Mutating a minibinder against a HEAT repeat domain-containing protein

The target is a HEAT repeat domain-containing protein from Actinomycetes.

Target sequence: MSRWSRRADRPENSRGVPDLTQLTDPAASYHQQHLDALRDGDFRARATASWGLIARGRESLPFLGSMLASRDPDSVADAAGVLAWLGHADPTFVDGLVAALPRQADHESTDAIVLALGALGSRKAVPALAALVRDDGTDGDTMACAVESLGKVARRRFDRRPDPRAAARAWLDAQDR

Starting binder sequence: MEELREEIKRAIRSLFASARKRGYSPRSAFRELLRRVRSLGPDPEEFELLFEEFFKVVEEDER

Folding the sequences together gives this model.
Amino acid sequence: MSRWSRRADRPENSRGVPDLTQLTDPAASYHQQHLDALRDGDFRARATASWGLIARGRESLPFLGSMLASRDPDSVADAAGVLAWLGHADPTFVDGLVAALPRQADHESTDAIVLALGALGSRKAVPALAALVRDDGTDGDTMACAVESLGKVARRRFDRRPDPRAAARAWLDAQDR
Amino acid sequence: MEELREEIKRAIRSLFASARKRGYSPRSAFRELLRRVRSLGPDPEEFELLFEEFFKVVEEDER
């Protein structure tokens, strides 16, 4: 388990990462600073904030829920990436990721969310992934991400099959029975 | 550590190439870096090096 769990008297950082031990203040200013960067920061600021939230481990989870409702696709994709790293398949986060999919204007942010659903590994994501896999209009890169993520959820290696999409669709058809 | 650093530097370039092939921005390469680093279990000091090397590549591509 990560050493980033809350330990009041032990810093976990090196000099190159945020000092997580100073966030005992009442304002929780460390987490809010990183959330602000995820909303308004440039690429480097957003990447720094993503790592800062990851370094706090499960303490960061309550702050990520509101970011999944953001209308900024970069903020949603970054939050999805942090959730994928933390690996916590809380139904609320799975629901938030699924709800964000139809709001995405480009395939890059869509694909980030799809990959996060696979990393979380919850079967609750199956209906959303199935919709992408079964739609012949799904972008080719998004289709590949959806098949990969469905494989992680189903614990199958569809990517090793001659036709990964057909294998994924066959698996889905079997679940309907 | 030294071998891990060299492997990671090579992987960073590969992540950029893969993202570019799919029409993704460098943001997707960073997210993929995070996914891969998670499986290796890096400490914060190792991640600092990864972060700096990653953003050197970003700066080179933007110039």

All structures and outcomes here are computed predictions, and none is a measurement.

Would one anticipate the P26K/R27M/F51L design to bind the target less well than the starting binder?

Prediction: No, one would anticipate better binding, and it becomes the incumbent. In the binder's second helix, Lys26 keeps proline's contact with target Phe43. Met27 gives up a salt bridge to target Asp74 and lies against Phe43, Arg46 and Ala47. In the third helix, Leu51 leaves target Arg44, Ala47 and Thr48 for Trp51 as the binder repositions. A neutral side chain may suit the surroundings of target Arg46, but no mutation can be credited individually.

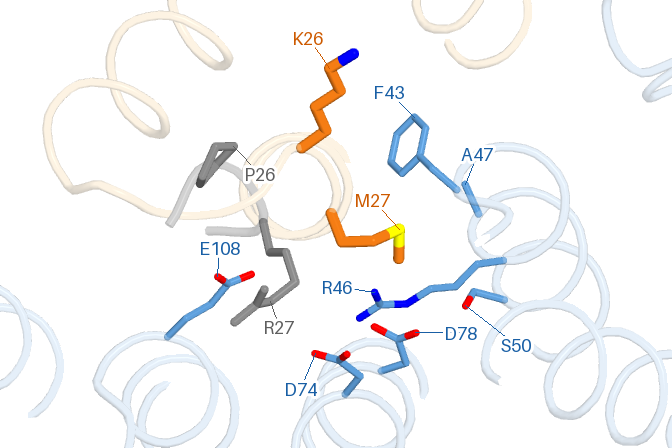
P26K/R27M, with old side chains gray, new ones orange, and target residues including Phe43, Arg46 and Asp74 blue. These views use one predicted model apiece and draw its polar contacts as dashes; the text follows the consensus of the predictions, so the two can differ.

May I ask whether F47M is bad news for predicted binding?

Prediction: No, it is good news, and the mutation is carried forward. In the third helix, binder Phe47 touches target Trp51 and Trp85, whereas Met47 retains only Trp51. The contacts do not explain the gain, though flexible methionine may fit more easily.

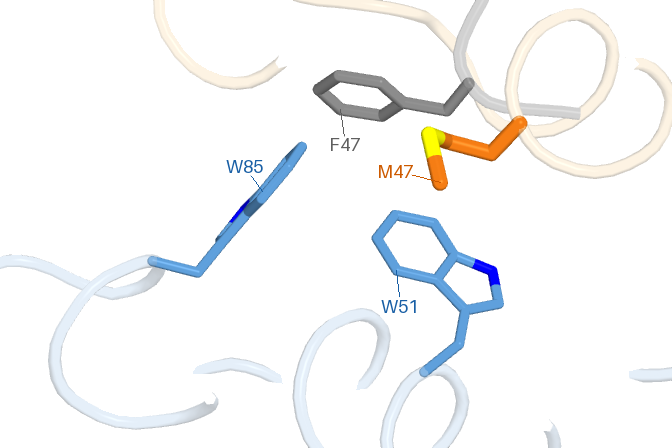
F47M beside target Trp51 and Trp85.

Is Y24K/E59D expected to make this a weaker binder?

Prediction: No, a stronger one, which becomes the incumbent. In a binder loop, Tyr24 contacts target His107 and Glu108 and hydrogen-bonds to Asp111; Lys24 instead forms a salt bridge with target Asp141. In the third helix, Asp59 turns a glancing contact with target Arg44 into a salt bridge. The binder resettles, bringing its Phe16 and Phe30 against target Phe43. Charge pairing plausibly helps, though neither mutation is tested alone.

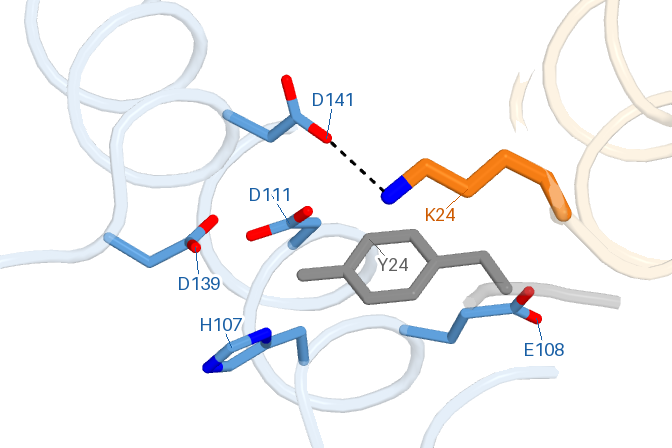
Y24K near target His107, Glu108, Asp111 and Asp141.

Would one anticipate R38K to bind less well than the incumbent?

Prediction: No, comparable binding is anticipated, and the incumbent stays. Lysine at this second-helix position still rests on target Trp85 and hydrogen-bonds to its backbone. Arginine's additional bond to the backbone of target Ala84 seems dispensable.

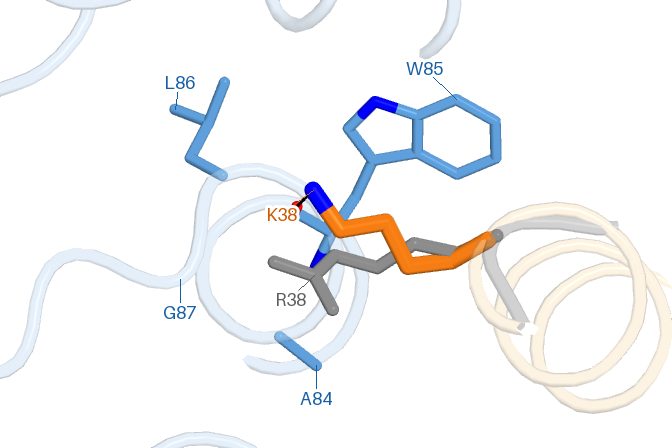
R38K beside target Ala84 and Trp85.

Might L50N be bad news for modelled binding?

Prediction: Yes, very bad news. Neither side chain at this third-helix position holds a target contact, yet the binder moves and its Phe16 and Phe30 leave target Phe43. Leucine may support the binder's core in a way polar asparagine cannot.

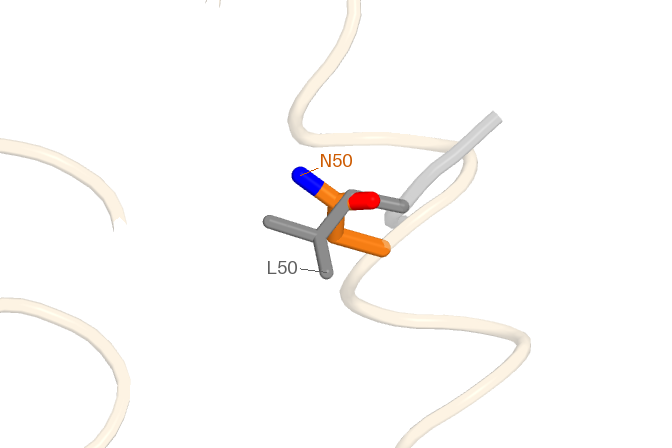
L50N, with no target residue close enough to draw.

Does K26W/L49Y weaken predicted binding?

Prediction: Yes, it is weaker. Binder Trp26 meets target Phe43 as lysine does, and third-helix position 49 remains without a steady contact. Binder Phe16 and Phe30 lose target Phe43, perhaps crowded by the tryptophan, although either mutation could be responsible.

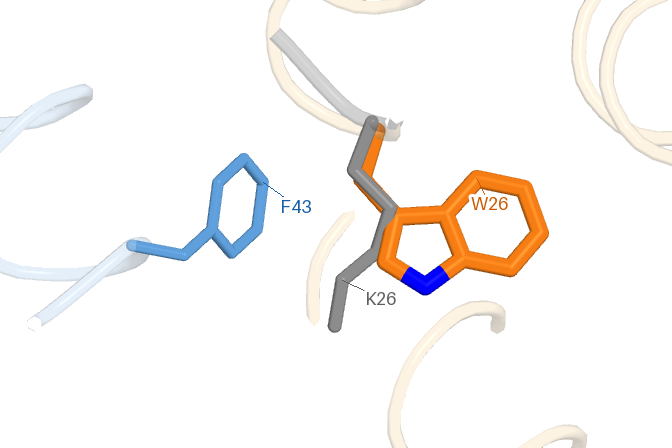
K26W beside target Phe43.

Would one expect R38K/L40M/L50N to bind less well than the incumbent?

Prediction: Yes, far weaker binding is expected. Binder Lys38 preserves the bonds to the backbone of target Ala84 and Trp85, Met40 loses a faint contact with target Met1, and Asn50 has no steady partner. The binder shifts, pulling its Phe30 off target Phe43 and Ser50. L50N is the likeliest cause, given its effect alone.

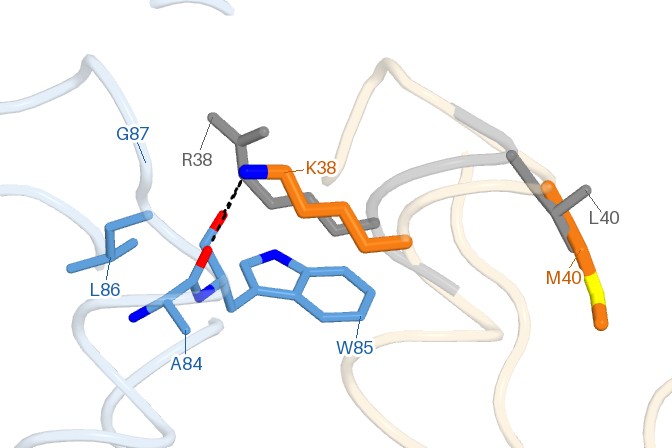
R38K/L40M with target Ala84, Trp85, Leu86 and Gly87.

May I ask whether R31Q is bad news for computed binding?

Prediction: No, neither good nor bad, so the incumbent stays. In the second helix, binder Arg31 forms salt bridges with target Asp78 and Glu108, while glutamine merely grazes target Ala77, Asp78 and Gly81. Relief of repulsion from target Arg46 may offset the lost bridges.

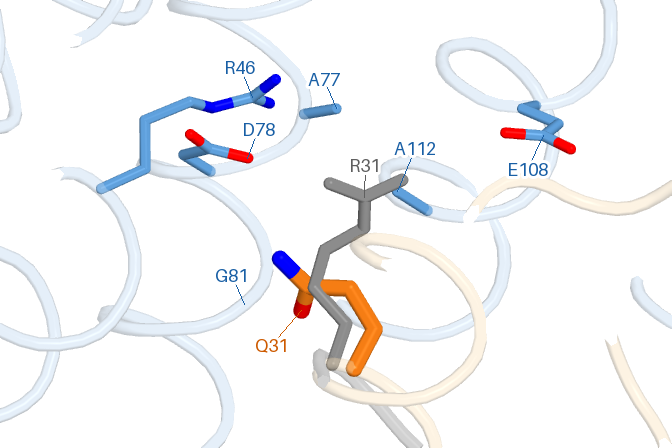
R31Q among target Arg46, Asp78 and Glu108.

Is F16L/R38K/E48K predicted to make a weaker binder?

Prediction: Yes, a weaker one. In the first helix, Leu16 loses phenylalanine's contact with target Phe43. Binder Lys38 keeps arginine's contacts, and third-helix Lys48 exchanges target Asp19 for Thr21. In the altered pose, binder Phe30 loses target Phe43, Ser50 and Trp51. Reduced aromatic packing is a plausible cause, but cannot be assigned to one mutation.

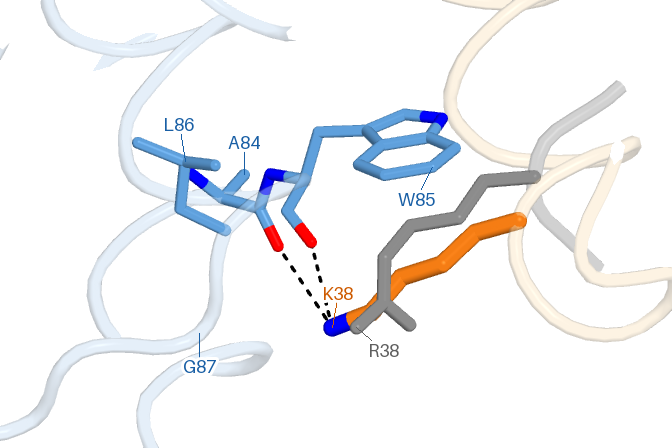
R38K near target Ala84 and Trp85.

Would one anticipate weaker binding from E53L?

Prediction: Yes, weaker binding is anticipated. This third-helix position has no lasting target contact before or after, but the binder moves and its Phe16 and Phe30 part from target Phe43. The effect appears indirect.

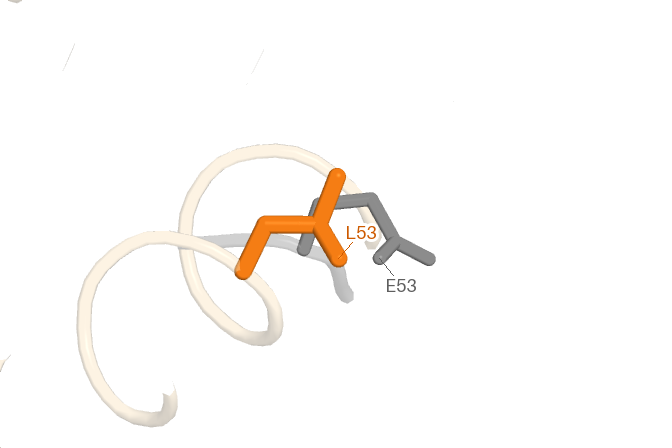
E53L, with no target residue near enough to show.

Is L15V/L34M bad news for predicted binding?

Prediction: Yes, very bad news. In the second helix, Leu34 nestles against target Trp51, Ile54 and Trp85; methionine loses Ile54 while adding a backbone hydrogen bond with Trp85. First-helix position 15 has no steady target contact, though the smaller valine might loosen the binder's core. With both mutations, binder Phe16 and Phe30 slip off target Phe43.

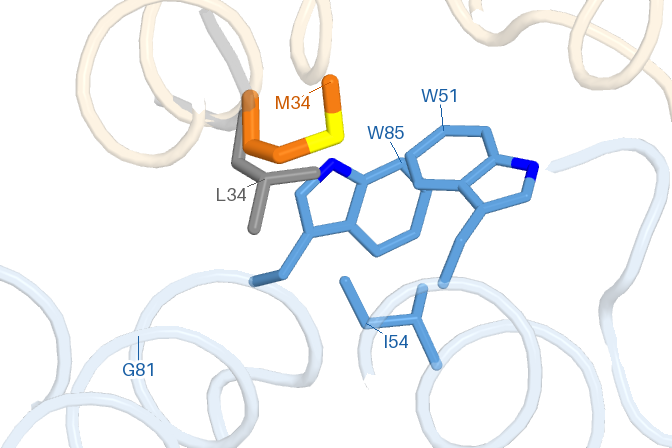
L34M among target Trp51, Ile54 and Trp85.

Does E52F make this a weaker binder in the model?

Prediction: Yes, weaker. In the third helix, Phe52 keeps glutamate's contact with target Val17 and adds target Pro11. The contacts leave this loss unexplained.

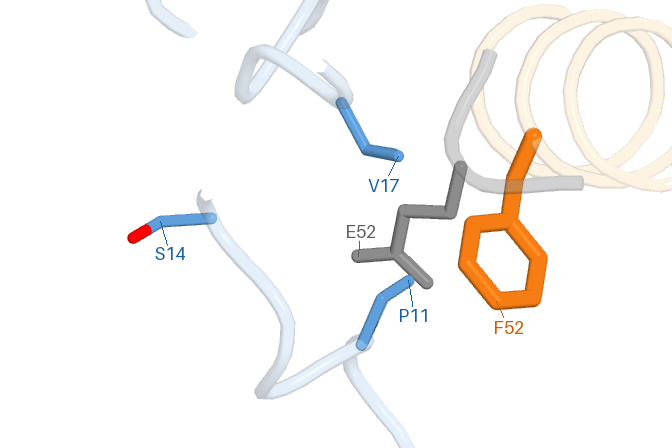
E52F near target Pro11, Ser14 and Val17.

Would one expect E48Y to bind less well than the incumbent?

Prediction: Yes, far weaker binding is expected. Binder Glu48 lies against target Asp19 despite their like charges. Tyrosine removes that repulsion but only brushes target Leu20, and binder Phe16 and Phe30 move away from target Phe43. The disturbed packing apparently outweighs any electrostatic relief.

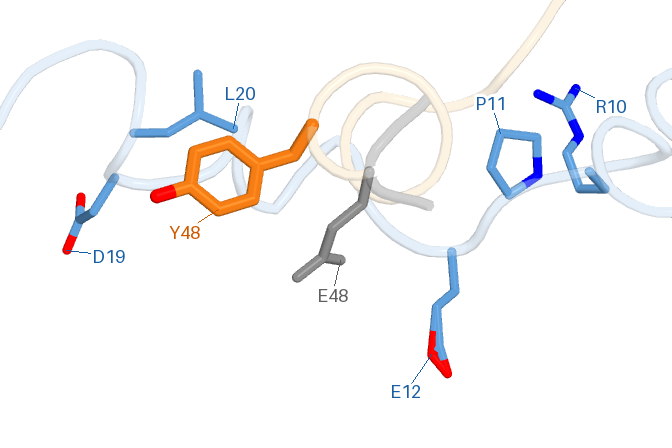
E48Y near target Asp19 and Leu20.

May I ask whether S25T/P42L is bad news for modelled binding?

Prediction: Yes, very bad news. Both mutations lie in binder loops. Thr25 keeps a hydrogen bond to target Glu108 but loses serine's backbone bond, while position 42 has no steady contact either way. Binder Phe30 shifts off target Ser50 and Trp51. Removing proline may loosen the turn between helices, though this design does not isolate it.

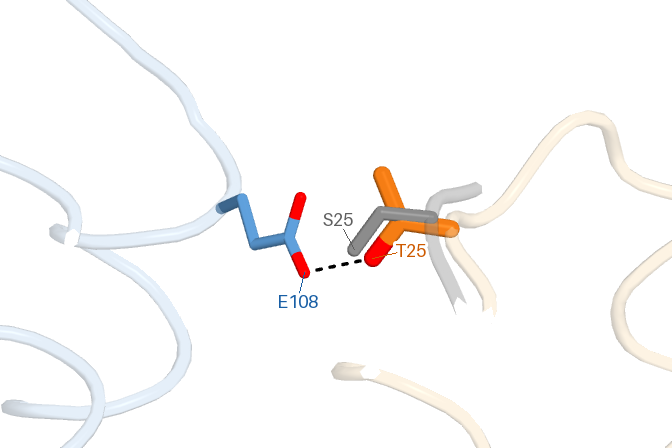
S25T beside target Glu108.

Is L34M/R38K/L40M expected to weaken binding?

Prediction: Yes, binding is weaker. Along the binder's second helix, Met34 loses target Ile54, Lys38 loses the bond to target Ala84, and Met40 no longer grazes target Met1. Since R38K alone is neutral, suspicion falls on the methionines.

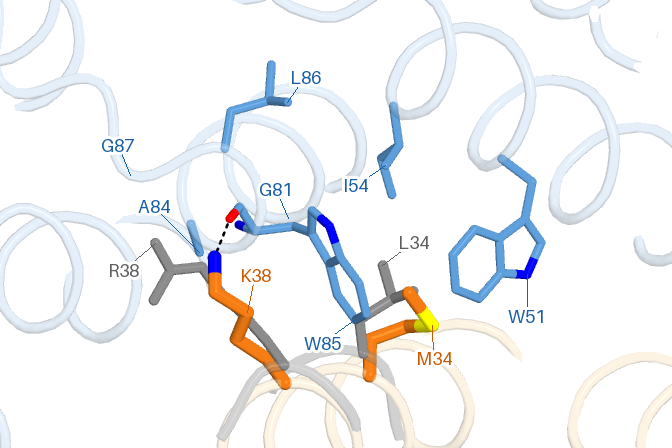
L34M/R38K with target Trp51, Ile54, Ala84 and Trp85.

Would one anticipate R5A/E45K/E48R to bind less well than the incumbent?

Prediction: Yes, weaker binding is anticipated. First-helix position 5 has no steady target contact. In the third helix, Lys45 skims target Arg7, Ala8 and Asp9 instead of Arg10, and Arg48 leaves target Asp19 for a faint contact with Thr21. Neither charge reversal yields a salt bridge, and the individual effects are unresolved.

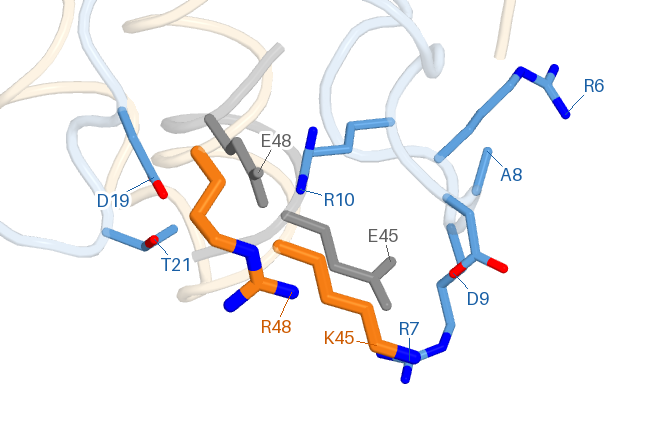
E45K/E48R near target Arg7, Asp9, Arg10, Asp19 and Thr21.

Might S25T/L34M be bad news for computed binding?

Prediction: Yes, it is bad news. Binder Thr25 preserves serine's hydrogen bonding to target Glu108. Binder Met34 trades target Ile54 for Gly81, which binder Arg31 no longer reaches. Every design with L34M loses Ile54, suggesting that branched leucine fits better, although the mutation never appears alone.

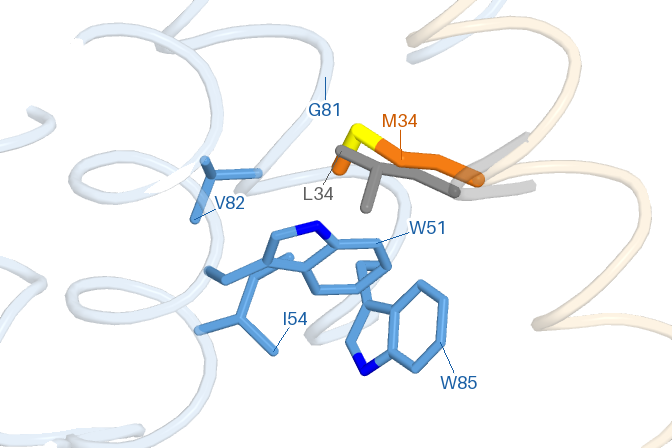
L34M beside target Trp51, Ile54, Gly81 and Trp85.

Does S25T/R38K/P44V weaken predicted binding?

Prediction: No, binding is about unchanged, and the incumbent stays. Binder Thr25 and Lys38 maintain hydrogen bonds to target Glu108 and Trp85, respectively. Early in the third helix, Val44 swaps a light touch on target Arg10 for equally light ones on Pro18 and Leu20. Threonine's tolerance here points toward P42L as the likelier culprit in S25T/P42L.

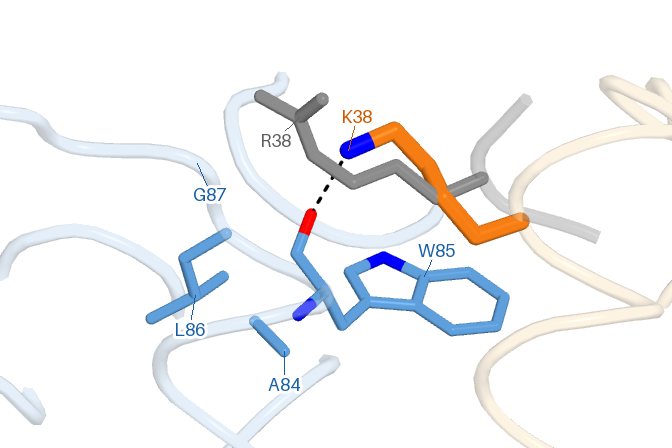
R38K with target Ala84, Trp85, Leu86 and Gly87.

Would one expect E45S to bind less well than the incumbent?

Prediction: Yes, weaker binding is expected. Serine loses the marginal contact between binder Glu45 and target Arg10, and binder Glu52 leaves target Val17 as the pose changes. Glutamate may offer a loose attraction to the target's arginine-rich N-terminus, consistent with the loss in the design containing E45K.

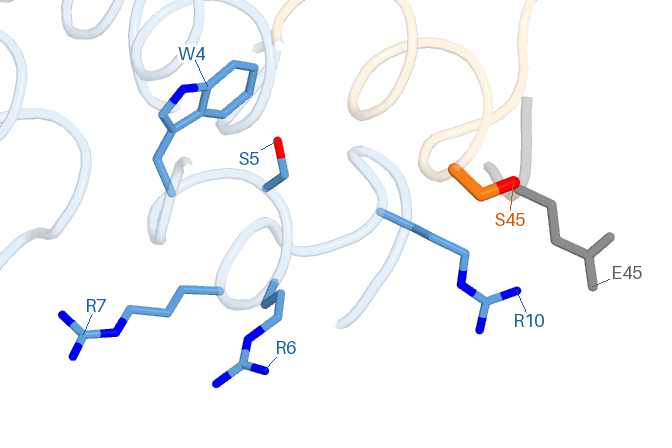
E45S near target Arg6, Arg7 and Arg10.

The best design overall carries Y24K/P26K/R27M/F47M/F51L/E59D. It is predicted to bind far better than the starting binder, with a confidently modelled interface.

Final sequence: MEELREEIKRAIRSLFASARKRGKSKMSAFRELLRRVRSLGPDPEEMELLLEEFFKVVDEDER

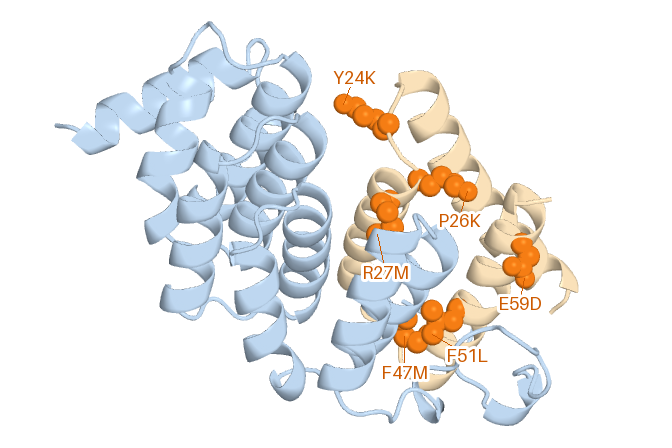
The final complex, with the target pale blue, the binder pale orange, and side chains that differ from the start as orange spheres.

The predictions favor a broad hydrophobic face over target Phe43, Ala47, Trp51 and Trp85. Binder Phe16, Met27, Phe30, Phe54 and Val58, along with Lys26, surround target Phe43, while binder Leu34, Met47, Leu51 and Phe55 gather around target Trp51. Aromatic rings at binder positions 16 and 30 appear valuable, since many poorer designs lose their contacts. Methionine is preferred to phenylalanine at 47, and leucine probably to methionine at 34.

Around that face, the predictions favor complementary polar groups: binder Lys24 at target Asp141, binder Asp59 at target Arg44, a small hydroxyl side chain at 25 for target Glu108, and arginine or lysine at 38 for the backbone of target Trp85. Binder position 31 accepts arginine or glutamine. The predictions disfavor asparagine in place of binder Leu50, the tested replacements of binder Glu45, Glu48, Glu52 and Glu53, and, less certainly, changes to binder Leu15 and Pro42. Several of these have no steady target contact, so they may matter by holding the binding face in shape.